# Nanobody replacements against an archease domain-containing protein

The target is an archease domain-containing protein from a Caldisericota bacterium.

Target sequence: MPIEEIKHTADIGIKVTGNSIEEVFSEAAKGVVNVAIEGKVEGDEEVHSFEFNGDTKEDLLVEWLNEVLYFLYEKGLVFKNLKKIVFVGEKVMIEAKFLKPENINYLLEIKSATYHNLKIEEKGKGFEVTVIFDT

Starting nanobody, numbered sequentially along the chain: QVQLQESGGGLVQAGGSLRLSCAASGSIKGILVMGWYRQAPGKEREQVAGITINGATFYADSVKGRFTISRDNDTVYLQMNSLKPEDTAVYYCAATNFYNGFDPSDINYWGQGTQVTVSS

Predicted starting complex, target first:
């Protein structure tokens, strides 16, 4: 693939802070929604459960965010909030509420979360991470 | 590549108003925040206001209630009311690809700046 065609793909970042790793996962998913769609979303609620395996919290975060993107673009389901998140060994188990609106006004198409410079860092009493996405 | 072009600066008496504009052109897909910084002589560049891709706005404490940022397509406006001599500065349009980031290190693109001078 020519380098010139690659330059039409823009990377974006979402900066996330949280008082816990659990909050980082929640706030990152909310950040995806805030960048991807316009306005407040209303619709029928659905609860979905997920299990991801990964060697690191960063691996699990990427898996989670890519699933949030999949639900948004392939199922028309918009992340609302976490109901439960539990880390056990190299797994995370997530129960989350999604909304199924009749219409979605998209601001930007986000293809995937990436591992580019991905590190969850402890800062004071909390955590910070910047997740880079392909668009 | 993104180009940012400011306009609307000038000389105004204290208490007056100006409206700054910043037109973005080029590869503007992926710009998540646009806004304004300013730099007075002998001071560091400081954040003034910003607006996100989904319409959320934020302001420095020193300008809250006096300045209003807005967006129309690829152009961002800064309405500056009740201007004070301490608002005198070069105003720079700024844009970033980082959501929840608008620190100077997050800024990917800067405009050339437009002078605002507020006389007493």

All structures and binding effects described here are computed predictions, and none has been measured.

## Mutant 1: F98W

The binder's F98, in CDR3, rests against target G13, K15 and T130. With tryptophan there, predicted affinity decreases, and the starting design remains the current lead. W98 keeps target G13 and T130 and reaches I132, but loses K15. A larger ring may fit less well against these strands.

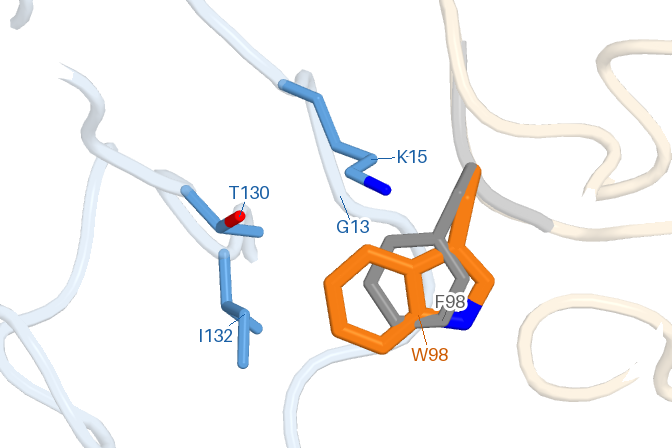
F98W near target G13, K15, T130 and I132, with the old side chain gray, the new one orange and target residues blue. In every panel, a dashed line is a polar contact in that particular model; the text follows the consensus of the predictions, so the two can differ.

## Mutant 2: G30Y/F58D/F98I

In the binder, G30 (CDR1) grazes target I12, F58 (CDR2) has no lasting contact, and F98 lies on target G13, K15 and T130. This mutant is a better predicted binder and becomes the current lead.

Y30 packs against target I12, L108 and T135 and hydrogen-bonds to the E109 backbone. I98 keeps target G13 and T130, while D58 stays off the interface. Binder K29 gains a backbone hydrogen bond with target T9, and binder N100 loses its bond to target K15. Tyrosine covering a largely hydrophobic patch is a plausible reason for the gain, but no replacement is isolated.

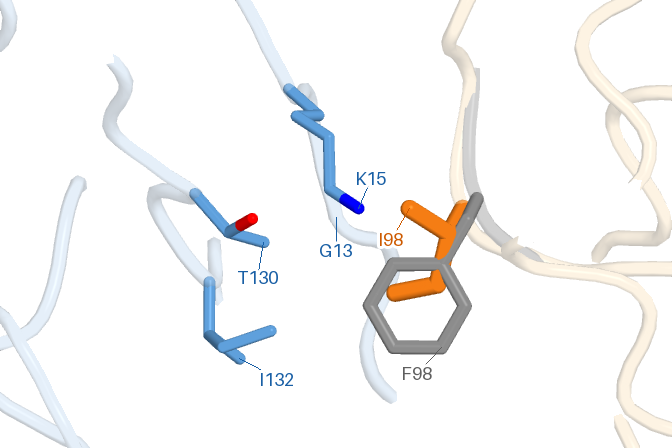
F98I beside target G13, K15, T130 and I132.

## Mutant 3: I28T/A56R

Binder I28 (CDR1) only brushes target T9, and binder A56 (CDR2) has no regular partner. Predicted affinity increases, so both replacements carry forward.

Neither new residue makes a lasting target contact. Elsewhere, binder N100 regains its bond to the target K15 backbone, and binder D103 forms a salt bridge with that lysine. The binder's K29 loses its bond to target T9, and its I98 leaves target T130. Any benefit is probably indirect, perhaps through the seating of CDR3.

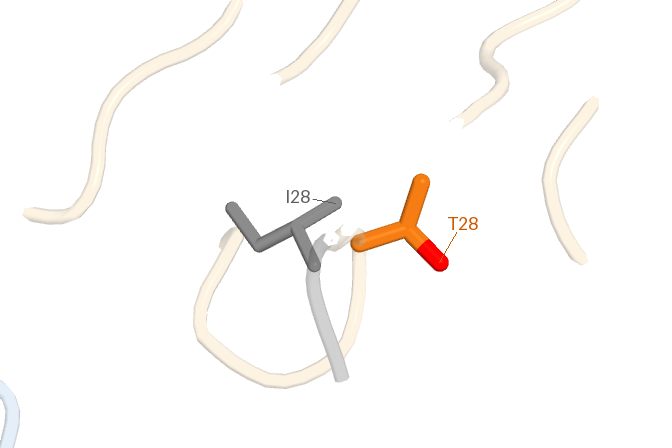
I28T, with the old binder laid onto the new pose and no target residue close enough to draw.

## Mutant 4: K29L/N54A/N100W

Binder K29 leans on target L108, binder N54 skims target N34, and binder N100 packs against target K15 while hydrogen-bonding to its backbone. The combination is predicted to be strongly deleterious. No reliable bound arrangement emerges, so new contacts cannot be read. Losing the N100 amide may contribute, though the effects cannot be separated.

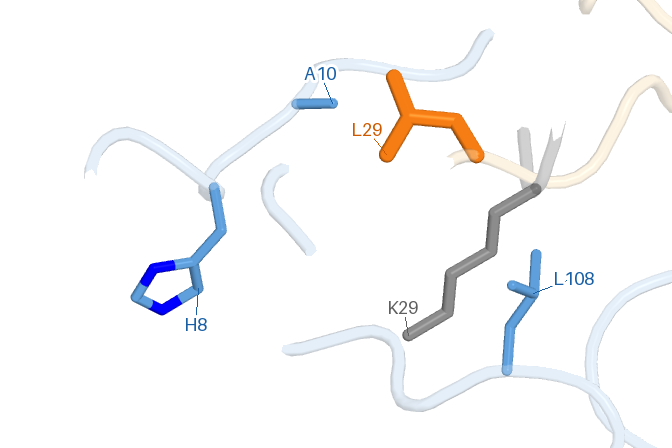
K29L laid onto the earlier design's pose, near target H8, A10 and L108.

## Mutant 5: L32V/Y99S/D106N

Binder L32 contacts target I12 and V35, and binder D106 forms a salt bridge with target K15. Binder Y99 pairs backbone to backbone with target G13 and K15 and packs against I14, N34 and V35.

This is a far poorer predicted binder, and its placement on the target is uncertain. Trimming hydrophobic surface while removing a charge plausibly takes away too much support.

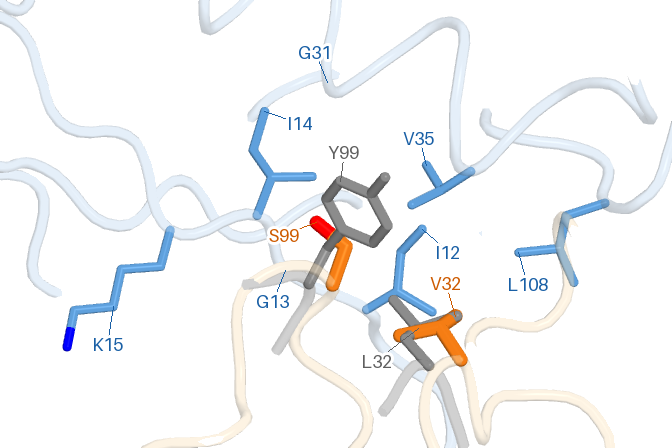
Y99S and L32V with target I12, G13, I14, K15, G31, V35 and L108.

## Mutant 6: N97M/Y99H

Binder N97 hydrogen-bonds to the backbones of target D11 and G13, while binder Y99 covers target I14, N34 and V35. Predicted affinity decreases sharply.

M97 keeps the bond to target G13 and packs against I12, but loses D11. H99 retains its backbone pairing and target I14 and V35, but not N34. Binder N100 also lets go of target K15. The added hydrophobic contact apparently cannot offset these losses.

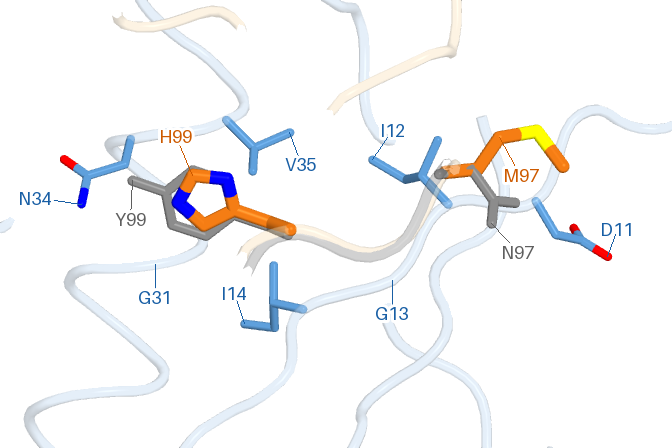
Y99H and N97M with target D11, I12, G13, I14, G31, N34 and V35.

## Mutant 7: I98Q/Y99V

Binder I98 sits over target G13, and neighbouring Y99 spans the target's strand at I14 and helix at N34 and V35. The mutant is a much poorer predicted binder, with no dependable pose. Valine may be too short to span that gap, although I98Q could also contribute.

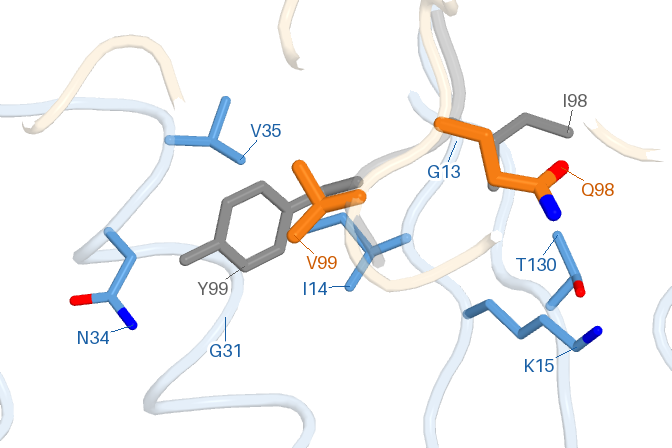
Y99V and I98Q with target G13, I14, K15, G31, N34, V35 and T130.

## Mutant 8: P104I

Binder P104, in CDR3, makes no sustained target contact. Its replacement is predicted to be strongly deleterious. I104 makes none either, but target K15 loses its hydrogen bond from binder N100 and its salt bridge with binder D103. Proline restricts backbone motion, so it may hold the loop in a shape that presents those neighbours.

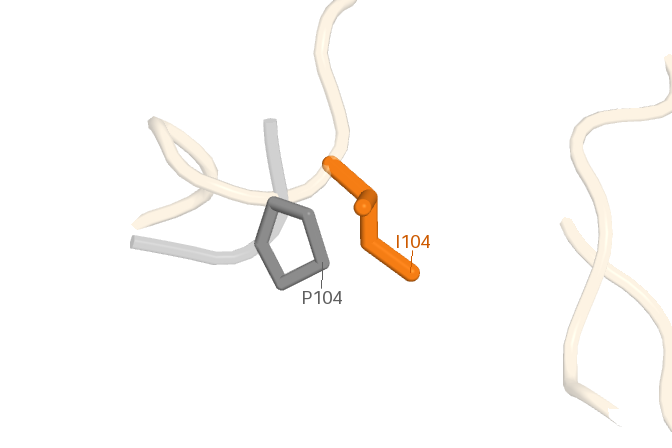
P104I, with no target residue close enough to draw.

## Mutant 9: L32I/N54R/Y99F

Binder L32 rests on target I12 and V35, binder N54 lightly touches target N34, and binder Y99 contacts target I14, N34 and V35. Predicted affinity decreases greatly, and the modelled complex is too uncertain to interpret. L32I and Y99F look conservative, but altered branching, the missing hydroxyl or the bulky new arginine could each be responsible.

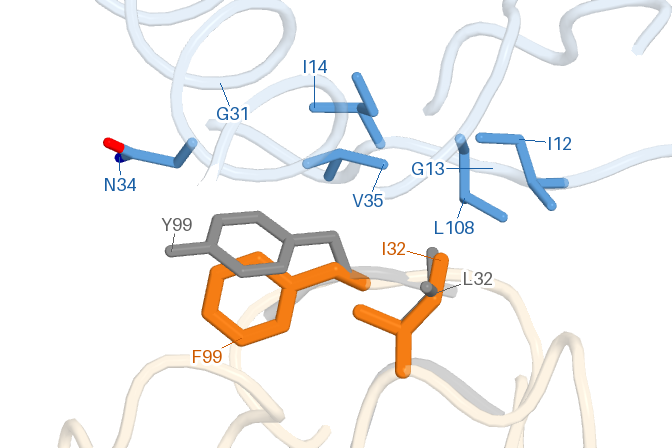
Y99F and L32I laid onto the earlier design's pose, near target I12, I14, N34, V35 and L108.

## Mutant 10: Y99S

Here the only residue changed is binder Y99, which packs against target I14, N34 and V35. The result is a far poorer predicted binder.

S99 keeps the backbone bonds to target G13 and K15 and still touches I14, but no longer reaches N34 or V35. This isolates the side chain, suggesting that backbone pairing is not enough without a large group extending to the helix.

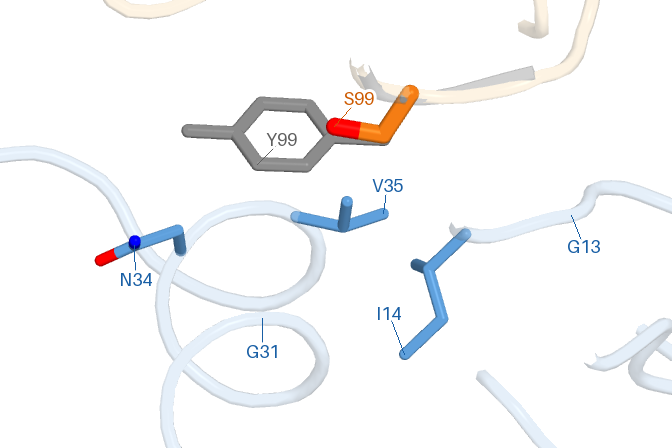
Y99S with target G13, I14, G31, N34 and V35.

## Mutant 11: K29F

Binder K29 lies against L108 in a target loop. With phenylalanine, predicted affinity decreases steeply. F29 finds no stable contact, and the binder's N100 hydrogen bond and D103 salt bridge to target K15 disappear. Lysine's flexible chain may suit L108 better than a rigid ring, though the local contacts do not explain the CDR3 losses.

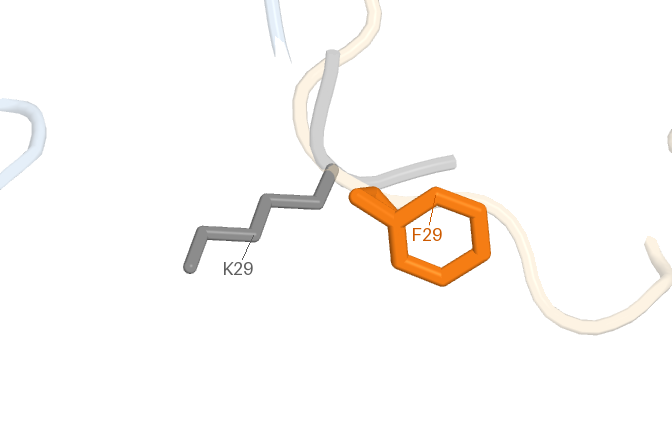
K29F, with the old binder laid onto the new pose and no target residue close enough to draw.

## Mutant 12: I53L/Y99I/G101S

Binder I53 and G101 make glancing contact with target L107 and K15, respectively, while binder Y99 lies on target I14, N34 and V35. Together the replacements are predicted to be highly deleterious, and no convincing pose appears. Losing the tyrosine is a likely contributor given Y99S, and replacing glycine may also strain CDR3.

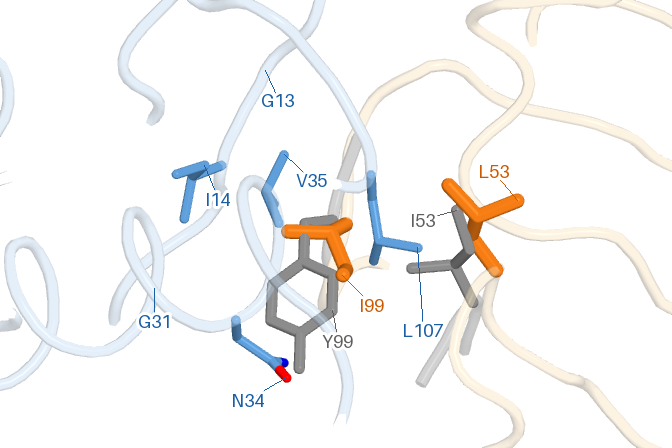
Y99I and I53L with target G13, I14, G31, N34, V35 and L107.

## Mutant 13: Y30S/Y99L

In the current lead, Y30 covers target A10, I12, L108 and T135, and Y99 covers target I14, N34 and V35. This mutant is a much poorer predicted binder.

S30 merely grazes target A10, D11 and I12. L99 keeps the backbone pairing and contacts target I14, G31 and V35, but not N34. Lost aromatic packing at either site could explain the drop.

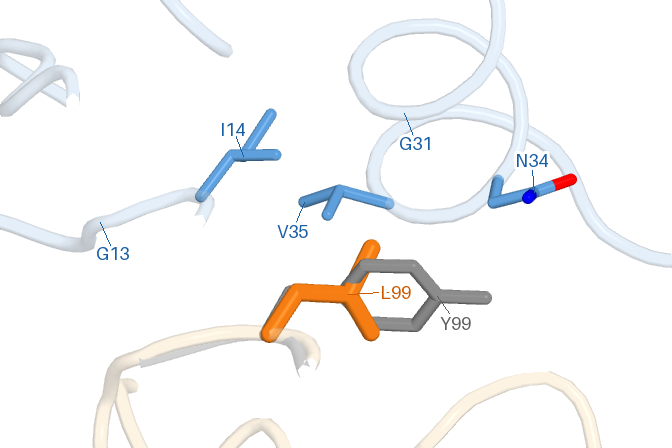
Y99L with target G13, I14, G31, N34 and V35.

## Mutant 14: I98N/Y99D

Binder I98 touches target G13, beside binder Y99 on target I14, N34 and V35. Predicted affinity decreases by a wide margin, leaving no trustworthy pose. Burying aspartate's charge beside isoleucine and valine would probably be costly, although its effect is not separated from I98N.

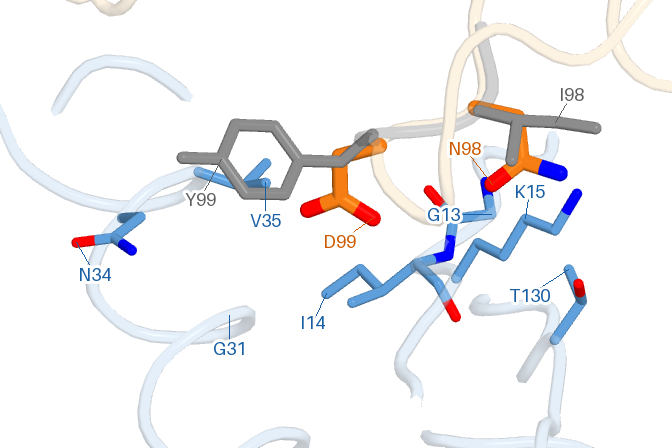
Y99D and I98N laid onto the earlier design's pose, near target G13, I14, K15, N34, V35 and T130.

## Mutant 15: V33T

Binder V33, in CDR1 next to L32, has no persistent target contact. Threonine is predicted to be beneficial, and this mutant becomes the current lead. T33 also stays off the target, so its contacts do not explain the gain. A hydroxyl on a similarly shaped side chain might adjust the neighbouring loops.

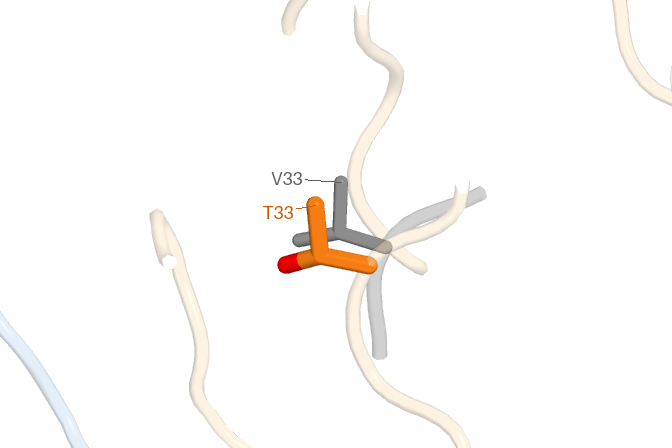
V33T, with no target residue close enough to draw.

## Mutant 16: Y99F/N100G/D106N

In the current lead, Y99 hydrogen-bonds to target N34 in addition to its earlier contacts. Binder N100 bonds to the backbone of target K15, and binder D106 pairs with that lysine's charge. The mutant is a far poorer predicted binder.

F99 preserves the packing and backbone pairing but loses the hydrogen bond to target N34. G100 and N106 scarcely reach target K15. Binder I98 regains target T130, and binder D103 no longer sits near the like-charged target E128, but the lost polar interactions probably outweigh this.

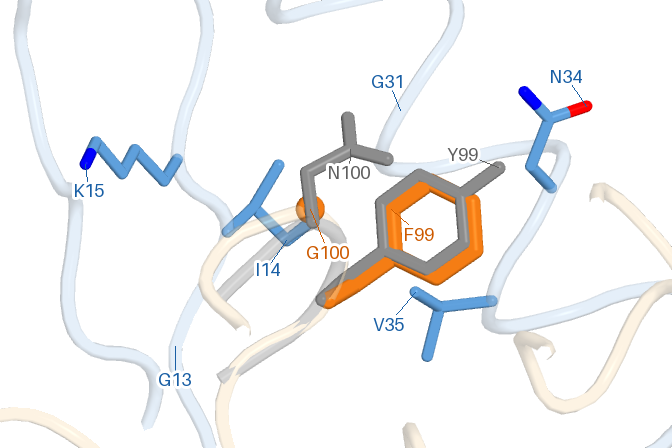
Y99F and N100G with target G13, I14, K15, G31, N34 and V35.

## The final design: I28T/G30Y/V33T/A56R/F58D/F98I

The best design overall is mutant 15, which includes the replacements from mutants 2 and 3. It is a far better predicted binder than the starting nanobody, and its interface is modelled with confidence.

Final sequence: QVQLQESGGGLVQAGGSLRLSCAASGSTKYILTMGWYRQAPGKEREQVAGITINGRTDYADSVKGRFTISRDNDTVYLQMNSLKPEDTAVYYCAATNIYNGFDPSDINYWGQGTQVTVSS

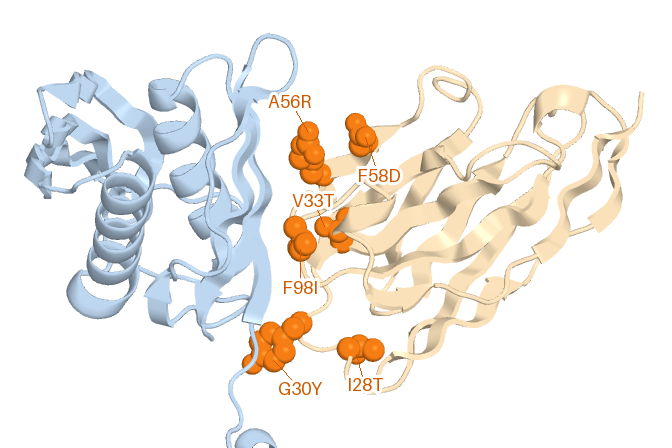
The whole final complex, with the target pale blue, the binder pale orange and side chains that differ from the start as orange spheres.

## What this target wants from a binder

The predictions favor a CDR3 that pairs its backbone with the target strand at G13 and K15, through binder N97 and Y99. Tyrosine is preferred at 99, where it packs against target I14, N34 and V35 and can hydrogen-bond to N34. Every mutant lacking it is a far poorer predicted binder, although only serine is tested alone.

Around that anchor, the favored designs use asparagines at binder 97 and 100 to bond to the target backbone, and aspartates at binder 103 and 106 to meet target K15. In CDR1, aromatic Y30, aliphatic L32 and flexible K29 cover the target's hydrophobic I12, V35 and L108. Much of this evidence comes from combined replacements.

The predictions argue against shrinking binder Y99, stripping the polar partners of target K15, or introducing F98W or K29F. They also favor proline at binder 104 and threonine at 33, so a position without target contacts should not be assumed free to vary.